User: The target is a bacterial PglD N-terminal domain-containing protein: MKDMVVVGTALFAEVVRDYFHEYTDYRVRAFACHAQYKDRDEYCGLPIVTIEDLERHHPPGEVDVFVAIGYRKMNKFRQSTYEELKGRGYSFASFIAPNVKTWSSNRFGENVFIFENNVIQPHVHIGNNTILWSGNHIGHHSSIGNHCFISSHVVVSGSCRIGDNCFLGVNSTLHDSLSIGPENLIGAGAVVARDTREREVFVPSATKAFPKTSDQLEF

The starting design is an 88-residue minibinder: NEAKKEAIKAFREVAKEIKERFKREQADVGPKEIQELDQLLNQMEKALEDYLNGNFDPNDPDQKAFKEAGVEDPQDVRHFFYSLFFFI

Predicted starting complex, target first:
Amino acid sequence: MKDMVVVGTALFAEVVRDYFHEYTDYRVRAFACHAQYKDRDEYCGLPIVTIEDLERHHPPGEVDVFVAIGYRKMNKFRQSTYEELKGRGYSFASFIAPNVKTWSSNRFGENVFIFENNVIQPHVHIGNNTILWSGNHIGHHSSIGNHCFISSHVVVSGSCRIGDNCFLGVNSTLHDSLSIGPENLIGAGAVVARDTREREVFVPSATKAFPKTSDQLEF
Amino acid sequence: NEAKKEAIKAFREVAKEIKERFKREQADVGPKEIQELDQLLNQMEKALEDYLNGNFDPNDPDQKAFKEAGVEDPQDVRHFFYSLFFFI
């Protein structure tokens, strides 16, 4: 059994605590946030400590941490907090849901959180501080960089290389063998069929209603 | 016209939802972060208004994005901004 601190005081942090408690021997002892954002003493029945004073309450080596911060600013807020705590000597918890099959050829970084129903094929590598929500398909030999946020129902086809700090929106798809530059925002439902440069943004058009009703088409 | 008015109304509804979700769901949100989000959304609203009224500025990256996505009606607006802002 291992004690941990969840860094974050929003809904994602509560969910992270729930998953660690349900499926692992980790026990969350506190939540943490930066002092300028602390406006209460407790969250979910546990104390909130400041990141600035973390060592006083929970020294490195006595807890693992998990940075449960979302995708804000192309994941850079989560990245910055992760790098700060790493530089202060903290070790990080990672989570992979029990129903996710992994292979000996897979590699996973630290501060990784992988929700249920992910398909992760052989030779997939996932970097540090990267979050995969539920139900994605990550094709064989693909790599996902550091500080990425993969929403739900994303298809990463085989042999893709995804750079750091990317966001892949719900139900988006990458074609096979693509190189995706860092800091790409791939919007919900987008289909990407070519290599991308850094900092590209993909926003698909909405499907338009056909100008006849179904009975006018005699279906 | 009336369709343009409804598209701007749709943006204001989505912008309100974006701000409410940001405050409720994102970690470490204080007045500065809310102000930064407000400034972004106000900039995008102005760009959308100009674009829909035919006042196209080729140097405005938001307007260029609206044109490339074919943003015209309320459904287009909701889809465009949901694709950018709603992930959890």

How does it sit?

Advisor: The binder's loop at Ala27 and Asp28 rests against target Tyr37 and Ile69, its backbone hydrogen-bonding to target Arg72. Helix 4 follows the target from Val203 to Lys208, and the tail reaches the target's aromatic Tyr71, Trp133, Phe149 and Phe167. Every structure and outcome here is a computed prediction, not a laboratory measurement.

User: Is Glu33Gln + Glu36Leu a help, a hindrance, or neither?

Advisor: A large predicted hindrance. In helix 2, Glu33 hydrogen-bonds to target Tyr37 and Glu36 forms a salt bridge with target Lys73. The candidate has no reliable pose, so these acids may help orient the binder. The starting design remains the current lead.

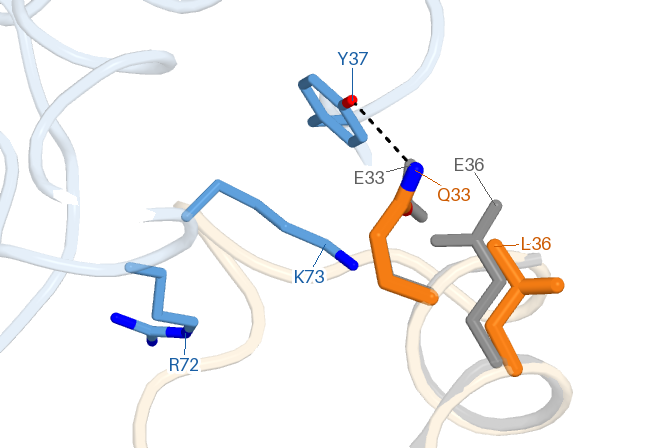
Glu33Gln + Glu36Leu, with old side chains gray, new ones orange, and target Tyr37, Arg72 and Lys73 blue. Each close-up shows one of several predicted models, with close polar atoms joined by dashes; a bond that most other predictions lack is treated as absent in the text.

User: Does Ala27Ser + Ile88Pro improve affinity?

Advisor: Yes, predicted affinity improves. Ser27 trades alanine's contact with target Ile69 for a hydrogen bond to the target's Thr9 backbone, which plausibly suits a small hydroxyl. In the tail, Pro88 keeps target Trp133 but loses Phe149. Both edits carry forward into the current lead.

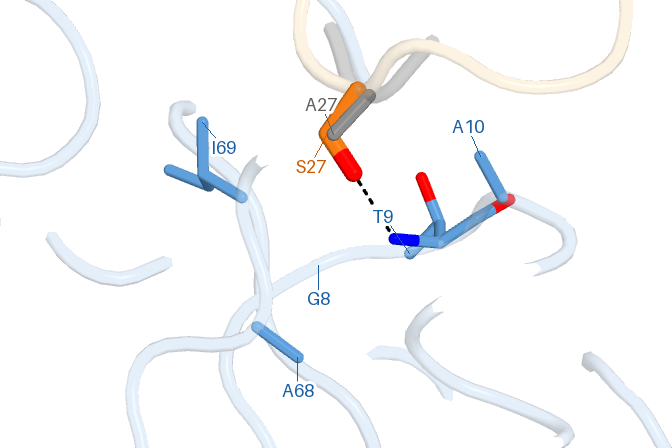
Ala27Ser beside target Gly8, Thr9, Ala10 and Ile69.

User: True or false: Gln75Ser + Ser83Met costs binding.

Advisor: True; much predicted binding is lost. In helix 4, Ser75 gives up glutamine's contact with target Ala206 and its bond to the Thr207 backbone. Met83 reaches target Val203 and Pro204 but loses the backbone bond to Ala188. Its bulk may displace binder Leu84, which leaves target Leu185 and Val203.

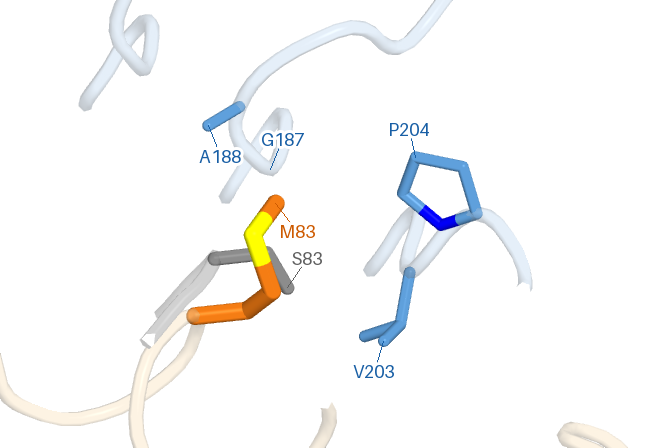
Ser83Met among target Gly187, Ala188, Val203 and Pro204.

User: What is the verdict on Gln26Met + Asp28Arg + His79Tyr?

Advisor: A major hindrance, as modelled. Met26 settles against target Tyr71 and Arg72, Arg28 adds hydrogen bonds to target Phe77, Ser80 and Thr81, and Tyr79 loses histidine's bond to target Pro204. Binder Ser27 also loses its hydrogen bonds, suggesting that the new contacts unseat the loop.

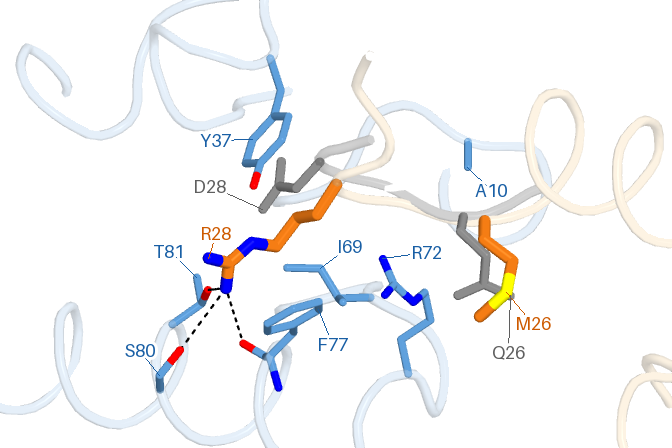
Asp28Arg + Gln26Met near target Tyr37, Arg72 and Phe77.

User: Does affinity rise with Phe22Trp + Asp28Glu + His79Phe?

Advisor: Yes, computed affinity rises, and this becomes the current lead. The longer Glu28 keeps aspartate's contacts and reaches target Cys33 and His34, hydrogen-bonding to the latter's backbone and side chain. Trp22 still lies against target Arg72, and Phe79 still covers target Pro204 through Ala206, without histidine's hydrogen bond. Glutamate's reach is a plausible cause, though not isolated.

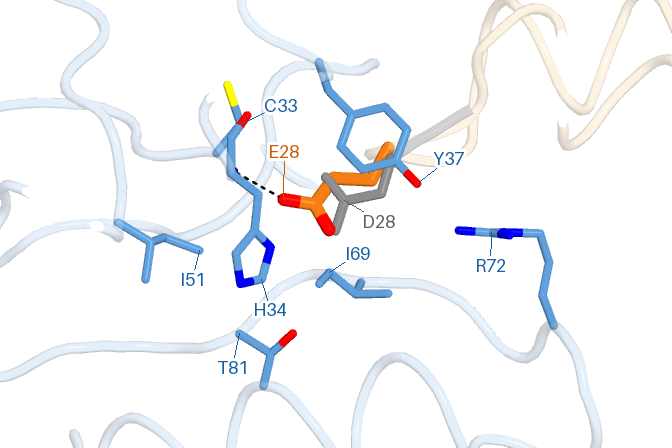
Asp28Glu beside target Cys33, His34 and Tyr37.

User: True or false: Arg24Gln + Val29Pro weakens binding.

Advisor: True, predicted binding weakens. Gln24 keeps arginine's contacts with target Leu11, but Pro29 only grazes target Arg72, where valine rests firmly. Binder Gln26 and Ser27 lose bonds to target Tyr71 and Ala10, so proline's rigidity may distort the loop.

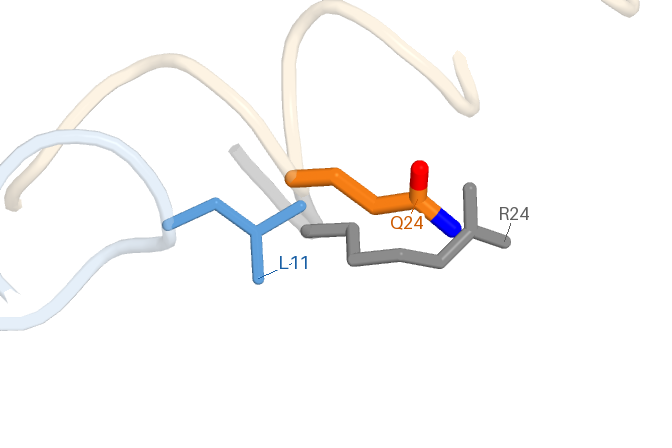
Arg24Gln next to target Leu11.

User: Does Trp22Met + Ser27Tyr + Phe86Trp help or hinder?

Advisor: It hinders, by prediction. Met22 still meets target Arg72, but Tyr27 replaces serine's bonds to target Thr9 and Ala10 with bulkier packing. Phe86 nestles among the target's aromatics, whereas Trp86 merely brushes target Tyr71. Both sites may lack room for these larger rings.

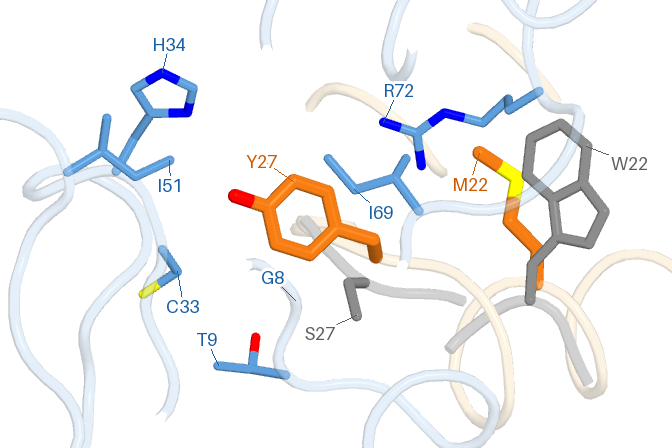
Ser27Tyr + Trp22Met near target Gly8, Cys33, Ile69 and Arg72.

User: Is affinity better with Gln75Thr + Asp76Glu + Pro88Tyr?

Advisor: No, expected affinity drops. Tyr88 touches more of the aromatic patch than proline, and Glu76 preserves the salt bridge to target Lys208. However, Thr75 has no lasting contact, and binder Asp73 loses its own bridge. Like serine, threonine may be too short at position 75.

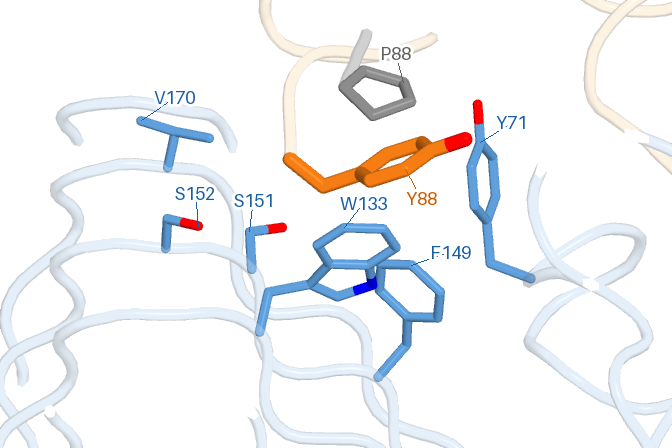
Pro88Tyr near target Tyr71, Trp133 and Phe149, with the old binder laid onto the new pose.

User: True or false: Glu28Asn + Phe85Tyr + Phe86Met sacrifices binding.

Advisor: True, and the predicted loss is large. The shorter, neutral Asn28 no longer reaches target Cys33 or His34. Tyr85 gains a backbone bond to target Tyr71, but Met86 abandons the aromatic patch. Either loss could be responsible.

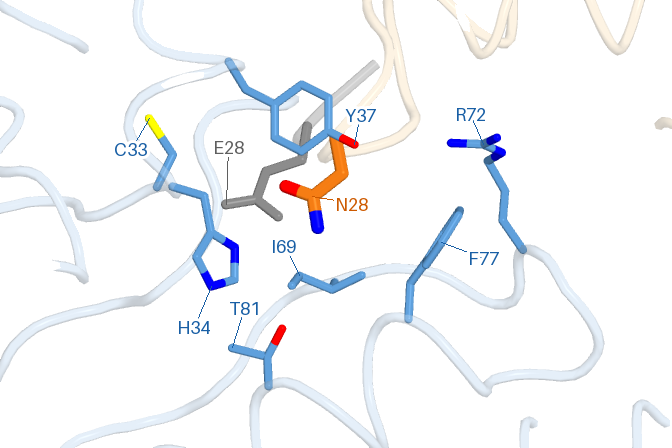
Glu28Asn beside target Cys33, His34 and Tyr37.

User: Help, hindrance or neither: Arg24Gln + Asp73Val + Phe79Ile?

Advisor: A severe computed hindrance. Gln24 again holds target Leu11, but Val73 cannot form aspartate's salt bridge to target Lys208. Ile79 retains only target Ala206, suggesting that a flat ring covers the neighbouring Pro204 and Ser205 better than a branched chain.

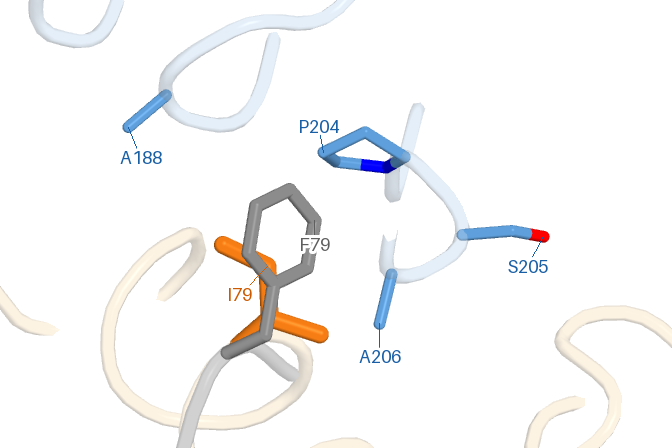
Phe79Ile alongside target Pro204, Ser205 and Ala206.

User: Does Phe85Tyr + Phe86Tyr strengthen affinity?

Advisor: No, modelled affinity falls. Position 85 stays peripheral, while Tyr86 keeps only target Val170 from phenylalanine's contacts. The added hydroxyl may fit poorly in this largely nonpolar site.

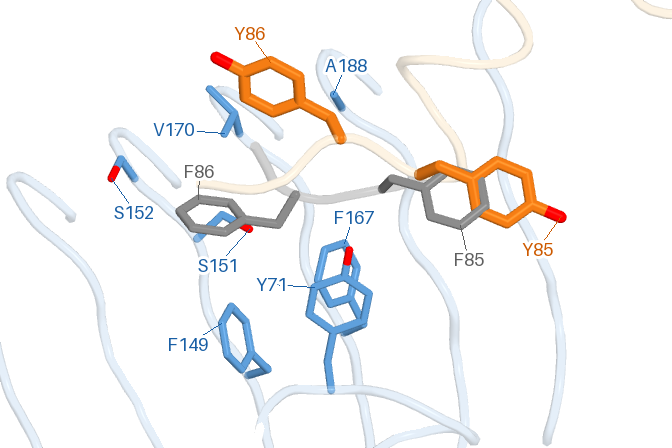
Phe86Tyr + Phe85Tyr near target Tyr71, Phe167 and Val170.

User: True or false: Ser27Gly + Phe79Tyr reduces binding.

Advisor: True, binding is predicted to decline. Tyr79 covers the same residues as phenylalanine, but Gly27 has no hydroxyl to offer the target's Thr9 and Ala10 backbone, a likely cost. Binder Phe86 also slips off target Tyr71 and Trp133.

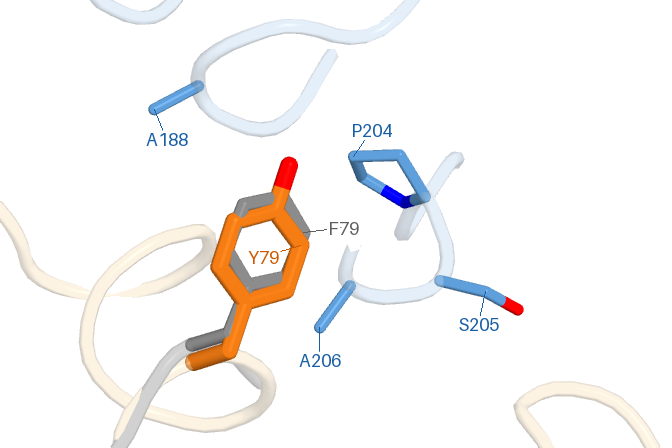
Phe79Tyr alongside target Pro204, Ser205 and Ala206.

User: What is the verdict on Gln26Arg + Glu28Met?

Advisor: A large predicted hindrance. At the end of helix 1, Arg26 forfeits glutamine's bond to target Tyr71 and approaches target Arg40, where like charges probably repel. Met28 finds nonpolar contacts with target Ile69 and Phe77 but loses the bonds to His34.

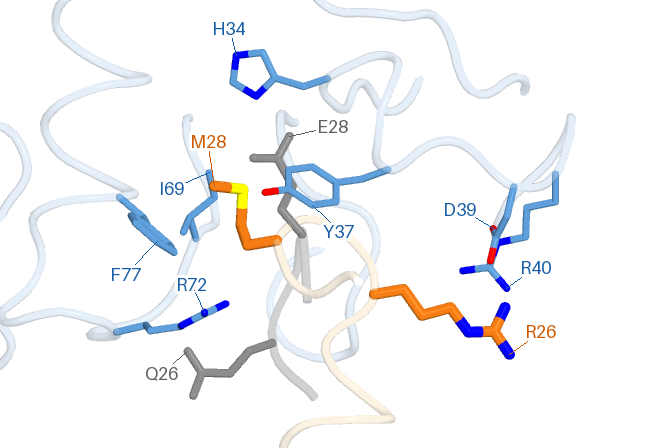
Glu28Met + Gln26Arg near target His34, Tyr37 and Arg40.

User: Does Ser27Gly + Glu28Asp improve affinity?

Advisor: No, computed affinity drops sharply. Gly27 loses serine's hydrogen bonds, and Asp28 falls short of target His34. Since aspartate keeps the charge, length seems to matter here.

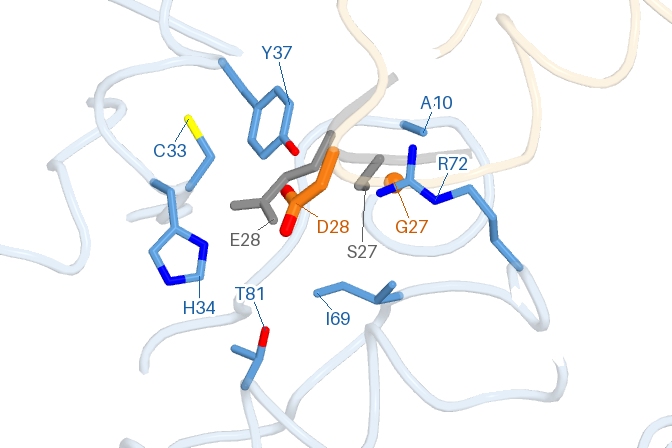
Glu28Asp + Ser27Gly near target Ala10, His34 and Arg72.

User: True or false: Ala69His + Phe86Ser costs binding.

Advisor: False; it gains predicted binding and becomes the current lead. In helix 3, His69 exchanges alanine's backbone bond to target Ser205 for contact with Val203 and a bond to that residue's backbone. Ser86 gives up the aromatic packing but keeps its backbone bond to target Tyr71 and touches Ala188, while binder Pro88 regains target Phe149. The ring is apparently dispensable here, although His69 could be masking a cost.

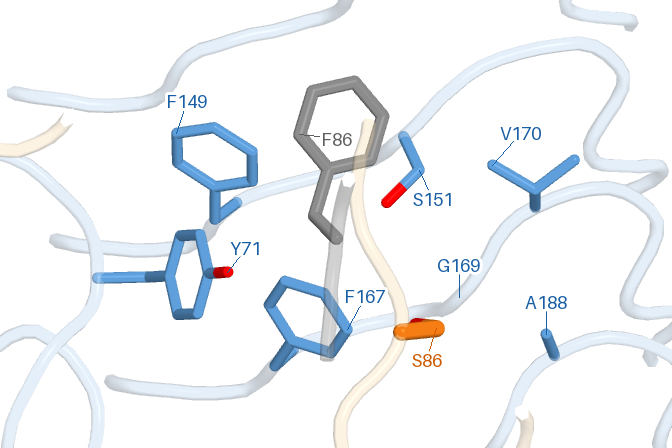
Phe86Ser near target Tyr71, Phe149 and Ala188.

User: Which design comes out best, and what does this target want?

Advisor: The best design, predicted to be far better than the start, carries Phe22Trp + Ala27Ser + Asp28Glu + Ala69His + His79Phe + Phe86Ser + Ile88Pro: NEAKKEAIKAFREVAKEIKERWKREQSEVGPKEIQELDQLLNQMEKALEDYLNGNFDPNDPDQKAFKEHGVEDPQDVRFFFYSLFSFP

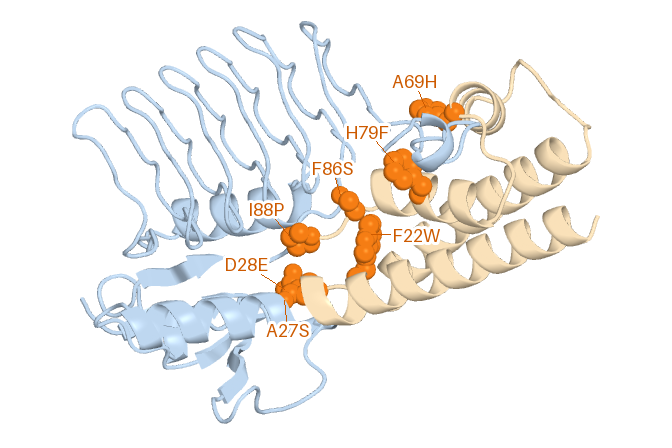
The final complex, with the target pale blue, the binder pale orange, and side chains that differ from the start as orange spheres.

Because the edits come in groups, individual preferences are inferences. In the binder's loop, the predictions favor a small hydroxyl at 27 for the target's Thr9 and Ala10 backbone, and glutamate at 28 to reach target His34. Binder Gln26 and Glu33 support this region through target Tyr71 and Tyr37.

Along target Val203 to Lys208, they favor histidine at 69, phenylalanine at 79, nonpolar side chains at 80 and 84, a small residue at 83 and an acid facing the lysine. In the tail, they favor proline at 88 against target Trp133 and a residue at 86 that preserves the backbone bond to target Tyr71, as serine and phenylalanine do.

They disfavor glycine or tyrosine at 27, arginine at 26 or 28, proline at 29, shortening Gln75, removing the acids at 33 and 36 together, and tryptophan, tyrosine or methionine at 86. Extra packing generally fares poorly in these predictions when it costs the hydrogen bonds around binder positions 26 to 28.